The target was a DUF3151 domain-containing protein from Actinomycetes.

Target sequence: MLAEGALADDKTVTAYAYARTGYHRGLDQLRRHGWKGFGPVPYSHQPNRGFLRCVAALARAAAAIGETDEYGRCLDLLDDCDPAARPALGL

Starting nanobody (VHH) binder, numbered sequentially along the chain: QVQLVESGGGLVQAGGSLRLSCAASGSVGSINNMGWYRQAPGKQRELVAAIYDEGSTDYADSVKGRFTISRGNAKNTVYLQMNSLSVEDTAVYYCAASIDIETFSFSFGLLTTYWGQGTQVTVSS

Every structure and binding outcome described here came from calculation, not from experiment.

## Trial 1: Gly109 and Leu110

Leucine in place of Gly109 and histidine in place of Leu110, both in the binder's CDR3, were together predicted to be harmful, so the starting design remained the parent. Gly109 had only grazed target Tyr23 and His24, whereas Leu110 had nestled among target Tyr23, Arg73, Cys74 and Leu77. The variant could not be placed reliably on the target. A polar histidine may have suited that largely nonpolar patch poorly, but the effects of the replacements could not be separated.

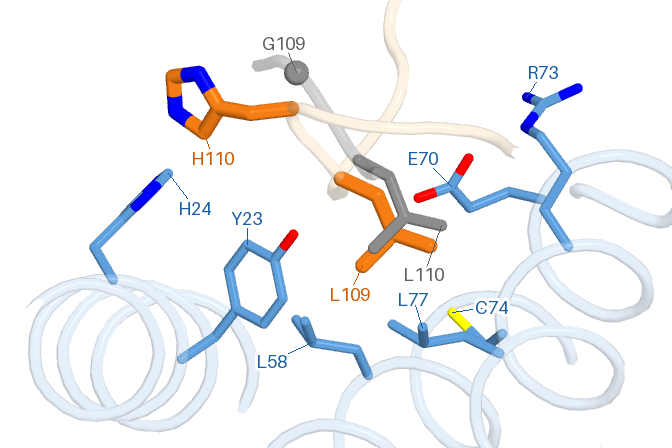
Leucine in place of Gly109 and histidine in place of Leu110, with old side chains gray, new ones orange, and target residues, including Tyr23, His24, Arg73 and Leu77, blue. In every panel, a dashed line is a polar contact in that particular model; the text goes by what most predictions agree on, which may be fewer bonds.

## Trial 2: Ala50

The calculation disfavored valine in place of Ala50 in CDR2. The alanine's methyl group had rested against Phe38, in a target loop, and no dependable binding mode emerged for the variant. A branched side chain probably needed more room than the ring allowed.

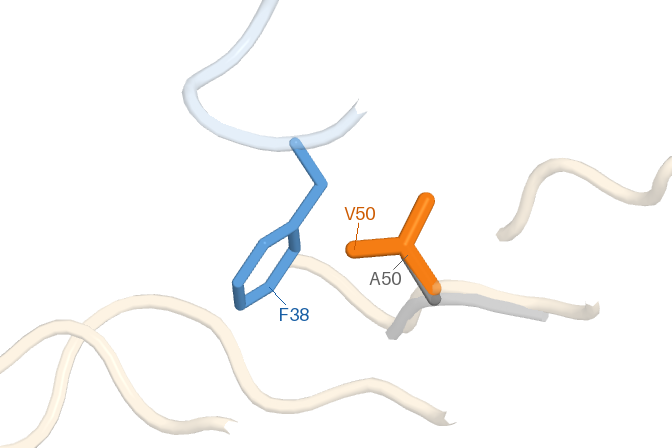
Valine in place of Ala50 beside target Phe38, with the variant laid onto the parent's pose.

## Trial 3: Thr113

Alanine in place of Thr113 in CDR3 was predicted to be very harmful. The threonine had made only glancing contact with target Phe38 and Asp80, and the variant's placement was uncertain. Such light contacts did not explain so large a loss, though the threonine may have helped shape the base of CDR3.

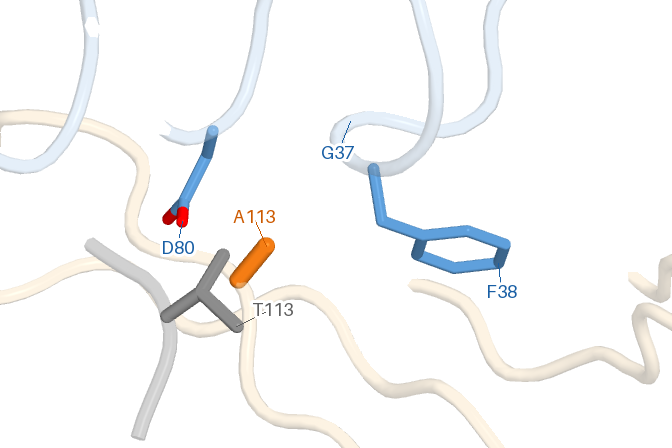
Alanine in place of Thr113, with target Gly37, Phe38 and Asp80.

## Trial 4: Ser107

Tyrosine in place of Ser107 in CDR3 was predicted to be harmless but offered no gain, and it was not kept. The serine had brushed target Arg20, while the tyrosine brushed target Glu67, so the larger ring found little to hold. The salt bridge from binder Arg45 to target Asp80 disappeared without evident cost, suggesting that it was dispensable.

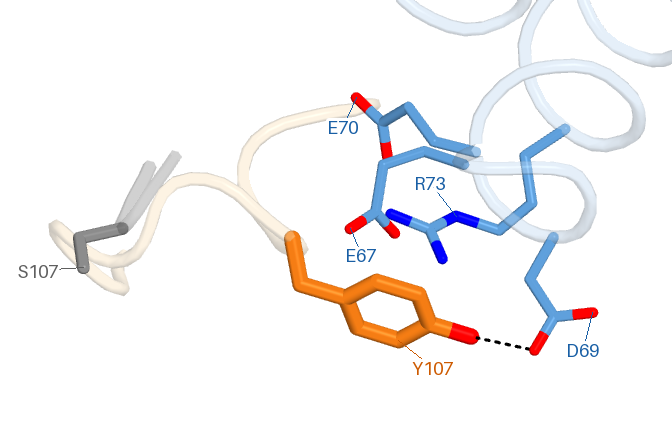
Tyrosine in place of Ser107 near target Glu67, Asp69, Glu70 and Arg73, with the parent laid onto the new pose.

## Trial 5: Asn33 and Glu54

Aspartate in place of Asn33 in CDR1, combined with aspartate in place of Glu54 in CDR2, was strongly disfavored. Asn33 had lain against target Phe38, and Glu54 had formed a salt bridge with target Lys36. No trustworthy complex was obtained for the variant. A new charge beside the aromatic ring could have been costly, as could an acid with less reach toward the lysine, but neither was tested alone.

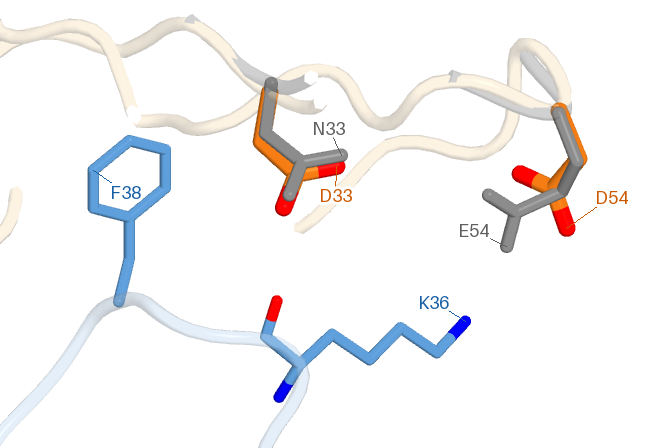
Aspartates in place of Asn33 and Glu54 near target Lys36 and Phe38, with the variant laid onto the parent's pose.

## Trial 6: Gly35

With leucine in place of Gly35 in CDR1, the design was heavily disfavored by the calculation. The glycine had been just within reach of target Phe38, and the variant had no well-defined position on the target. The absence of a side chain here probably left space for the ring or for neighboring binder residues.

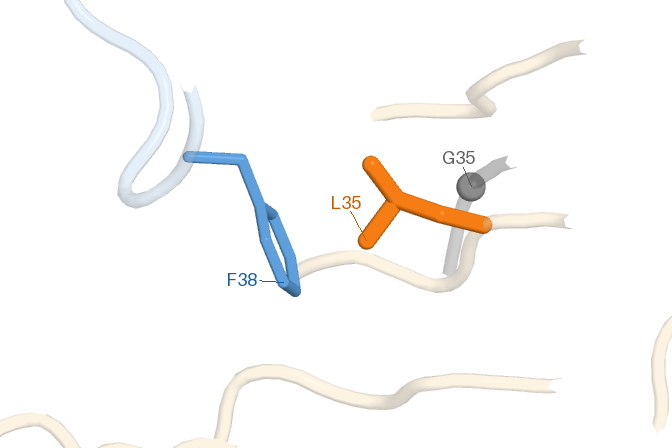
Leucine in place of Gly35, with target Phe38.

## Trial 7: Tyr52

Histidine in place of Tyr52 in CDR2 was predicted to be very harmful. The tyrosine had packed against target Lys36, a natural pairing of an aromatic face with lysine's long carbon chain and positive tip. The smaller, more polar histidine may have been a poor substitute, although the modelled complex was too uncertain to show this.

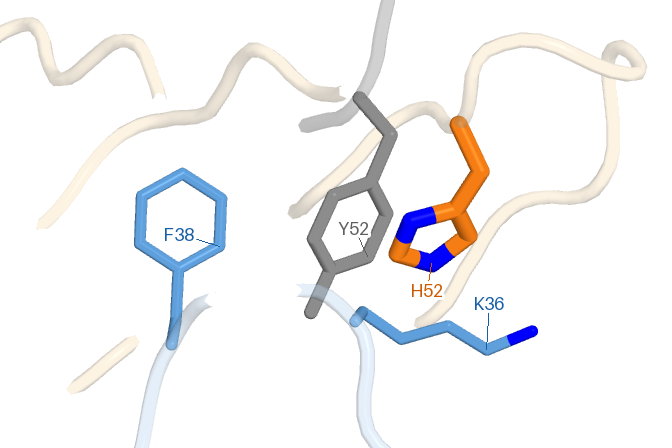
Histidine in place of Tyr52, with target Lys36 and Phe38.

## Trial 8: Ser105

Alanine in place of Ser105 in CDR3 was predicted to be helpful, and this variant became the parent. The serine had sat against target Glu67, whereas the alanine had no consistent target partner. Elsewhere, binder Phe108 gained packing with target His24, and binder Arg45 lost its salt bridge to target Asp80. The benefit therefore seemed indirect, perhaps because CDR3 settled differently without the hydroxyl.

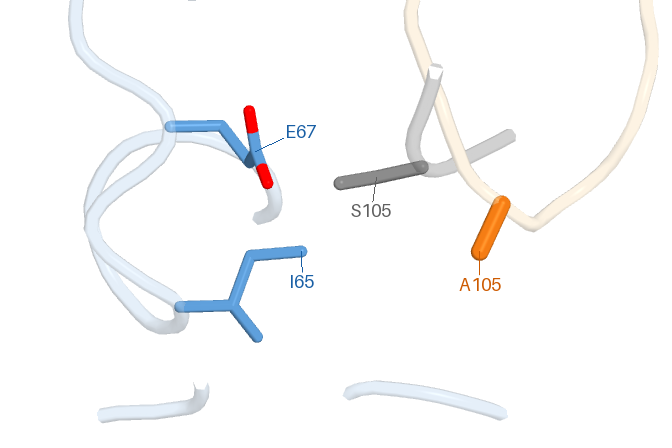
Alanine in place of Ser105, with target Ile65 and Glu67.

## Trial 9: Thr112

The calculation was indifferent to glutamine in place of Thr112 in CDR3, and the parent was retained. Both side chains leaned on target Arg73. Binder Ile101 lost its packing with that arginine, binder Phe108 parted from target His24, and a backbone hydrogen bond between binder Ser107 and target Arg20 disappeared. These losses did not show in the outcome, a reminder that individual modelled contacts can come and go at little cost.

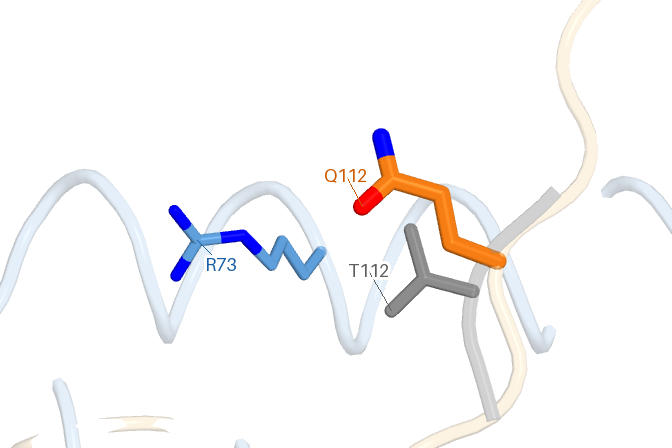
Glutamine in place of Thr112, with target Arg73.

## Trial 10: Asn33

Tyrosine in place of Asn33 in CDR1 was strongly disfavored. In the parent, the asparagine had hydrogen-bonded to the backbone of target Lys36 while touching target Phe38. The variant yielded no reliable complex. A bulky ring probably could not reproduce the short amide's fit against this loop.

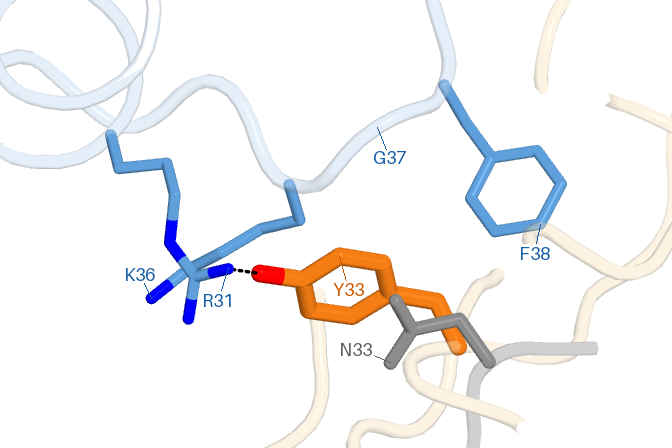
Tyrosine in place of Asn33, with target Arg31, Lys36, Gly37 and Phe38.

## Trial 11: Ala50 and Phe106

Serine in place of Ala50 in CDR2 and leucine in place of Phe106 in CDR3 were jointly predicted to be very harmful. Ala50 had contacted target Phe38, while Phe106 had packed against target Tyr16 and made a backbone hydrogen bond with target Arg20. How the variant would sit was unresolved. Added polarity beside Phe38, the loss of an aromatic partner for Tyr16, or both could have been responsible.

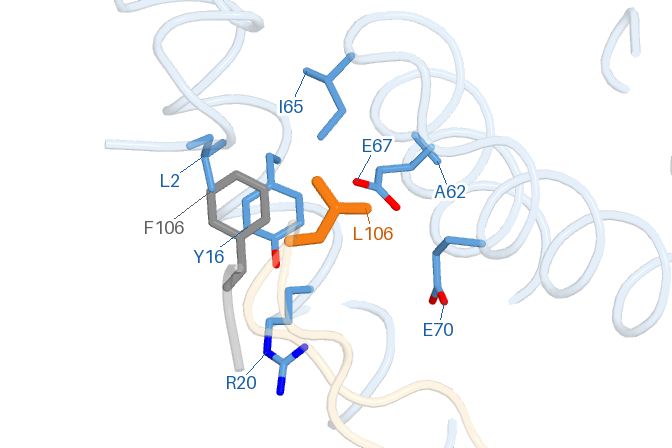
Leucine in place of Phe106, with target residues including Tyr16, Arg20 and Ile65.

## Trial 12: Leu111

The calculation disfavored arginine in place of Leu111 in CDR3. The backbone hydrogen bond to target Tyr23 survived, but the leucine's packing against target Trp35 did not. Contacts of binder Tyr52 with target Phe38 and of binder Ile101 with target Arg73 were also lost. A compact hydrophobic side chain apparently covered the tryptophan better than a long, charged one.

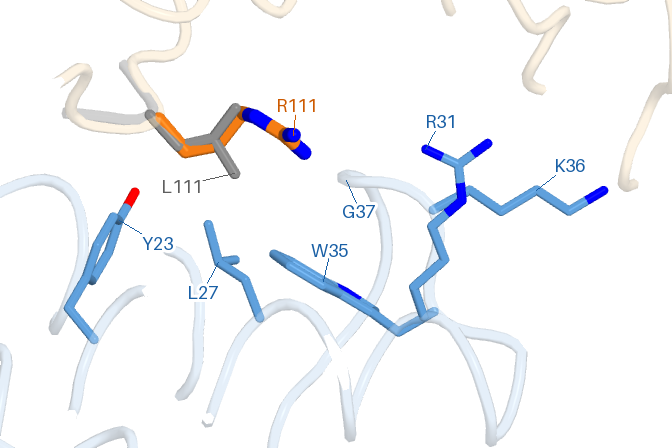
Arginine in place of Leu111, with target residues including Tyr23, Leu27, Arg31 and Trp35.

## Trial 13: Ile101 and Phe106

Tyrosines in place of both Ile101 and Phe106 in CDR3 were heavily disfavored. Ile101 had rested on target Arg73, and Phe106 had engaged target Tyr16 and Arg20. No convincing arrangement was found for the variant. Each replacement added bulk and a hydroxyl that may have been hard to accommodate, but the loss could not be assigned to either.

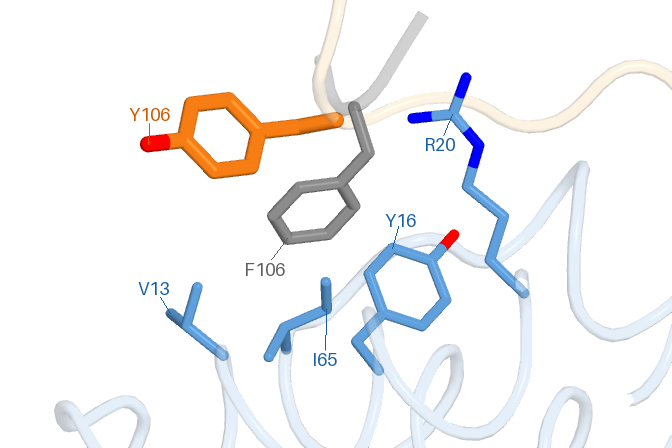
Tyrosine in place of Phe106, with target Val13, Tyr16, Arg20 and Ile65.

## Trial 14: Phe106

On its own, serine in place of Phe106 was predicted to be harmful. Packing against target Tyr16 and the backbone hydrogen bond with target Arg20 gave way to a faint touch on that arginine. Binder Ser107 also lost its backbone hydrogen bond with Arg20, and binder Tyr52 came away from target Phe38. The ring may have both covered the target helix and steadied this stretch of CDR3.

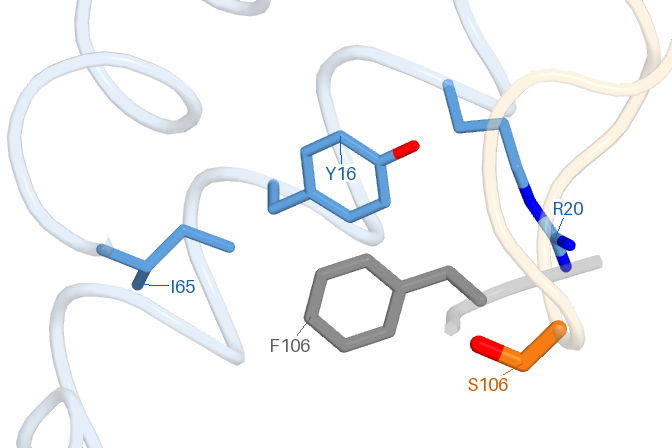
Serine in place of Phe106, with target Tyr16, Arg20 and Ile65.

## Trial 15: Gly109

Lysine in place of Gly109 in CDR3 was strongly favored by the calculation and joined Ala105 in the new parent. Like the glycine, the lysine only skimmed target Tyr23, so its own contacts did not explain the gain.

The changes lay elsewhere. Binder Phe104 gained packing with target Ile65 and a backbone hydrogen bond with target Glu70, and binder Ala105 took over from Phe106 against target Tyr16. Binder Tyr52 lost its packing with target Phe38, and binder Ser107 its backbone hydrogen bond with target Arg20. Exchanging a flexible glycine for lysine may have encouraged a CDR3 shape better matched to the target helices.

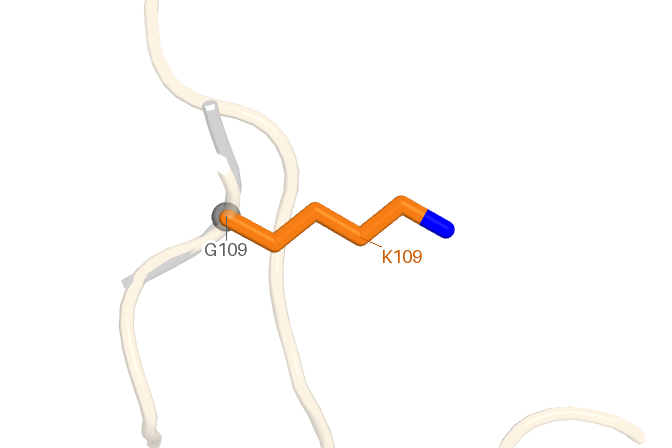
Lysine in place of Gly109, with no target residue close enough to be drawn.

## Trial 16: Asp100 and Ser107

Glutamate in place of Asp100 and glycine in place of Ser107, both in CDR3, were together predicted to be helpful and were carried forward. Asp100 had lacked a stable target partner, whereas the longer glutamate formed a salt bridge with target Arg31. At position 107, the serine's hydrogen bond to target Arg20 became a backbone one. Binder Phe106 also regained its backbone hydrogen bond with Arg20, and target Phe38 regained packing with binder Tyr52 while losing it with binder Asn33. Extra reach and a more pliable turn were both plausible causes, but neither was isolated.

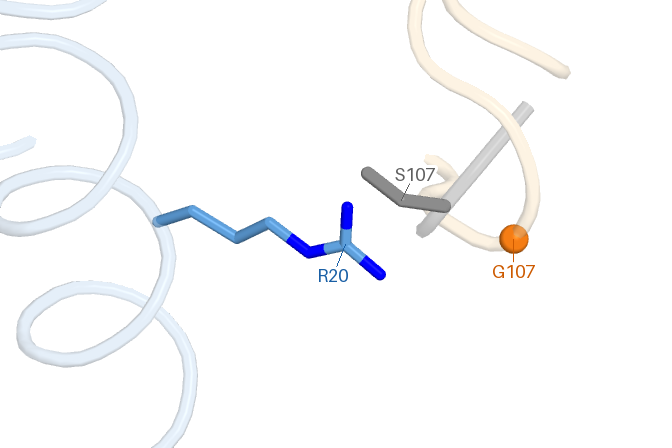
Glycine in place of Ser107, with target Arg20.

## Trial 17: Tyr52

The calculation strongly disfavored leucine in place of Tyr52 in CDR2. The tyrosine had spanned target Lys36 and Phe38, while the leucine kept only Lys36. That lysine lost its salt bridge with binder Glu54 and its hydrogen bond with binder Ser56, and binder Phe106 lost its backbone hydrogen bond with target Arg20.

New packing of binder Ala50 and Asp58 against Lys36 did not compensate, nor did a hydrogen bond from binder Thr103 to target Tyr16. Together with the histidine result, this suggested that tyrosine's broad ring held the lysine where its polar partners could reach it.

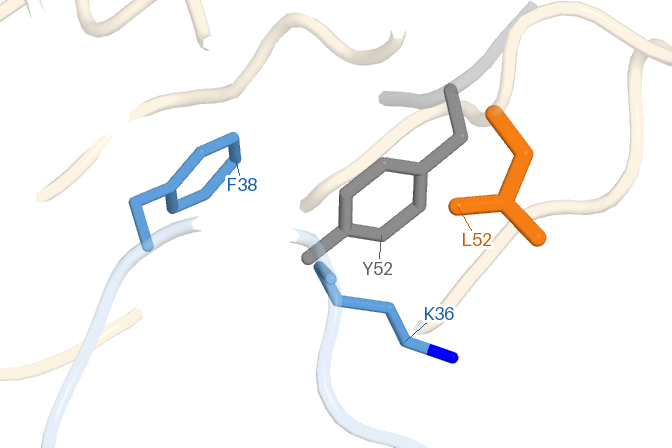
Leucine in place of Tyr52, with target Lys36 and Phe38.

## The resulting design

The best design of the series was the variant from trial 16, with glutamate in place of Asp100, alanine in place of Ser105, glycine in place of Ser107 and lysine in place of Gly109. The calculation strongly favored it over the start, and its interface was modelled with confidence.

Final sequence: QVQLVESGGGLVQAGGSLRLSCAASGSVGSINNMGWYRQAPGKQRELVAAIYDEGSTDYADSVKGRFTISRGNAKNTVYLQMNSLSVEDTAVYYCAASIEIETFAFGFKLLTTYWGQGTQVTVSS

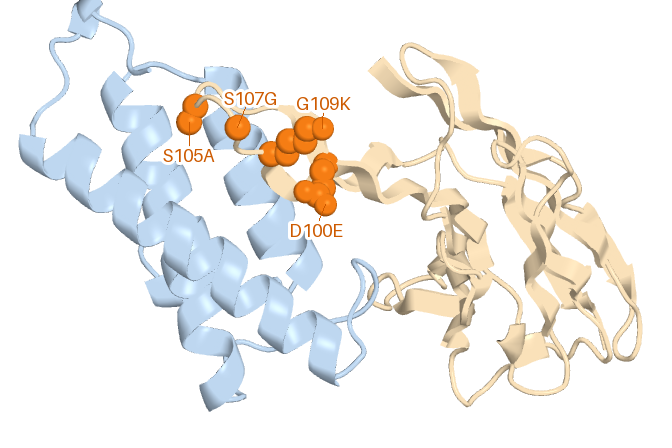
The whole final complex, with the target pale blue, the binder pale orange and the side chains that differ from the start as orange spheres.

## What the target wanted from a binder

Around target Lys36 and Phe38, the predictions favored a close fit. Binder Tyr37, Leu47, Ala50, Tyr52, Ala96 and Ser98 surrounded the phenylalanine, and small residues were preferred at binder positions 35 and 50. The lysine was best served by tyrosine at binder position 52, with Glu54 and Ser56 as polar partners.

Along the target helices, the favored design presented a largely hydrophobic CDR3. Binder Phe104 and Phe108 supplied aromatic packing around target Tyr16, although neither was varied. Binder Leu110 lay against target Tyr23, Arg73 and Cys74, while binder Leu111 covered nearby target Trp35. Polar links ran from binder Glu100 to target Arg31, and through backbone hydrogen bonds from binder Phe106 and Gly107 to target Arg20. The predictions also preferred alanine at binder position 105, lysine at 109 and threonine at 113, possibly for their influence on loop shape.

The predictions argued against added bulk at binder positions 33, 35 and 50, histidine or leucine at 52, serine at 106, arginine at 111 and alanine at 113. Every favored trial changed only CDR3, and every trial that altered CDR1 or CDR2 was disfavored.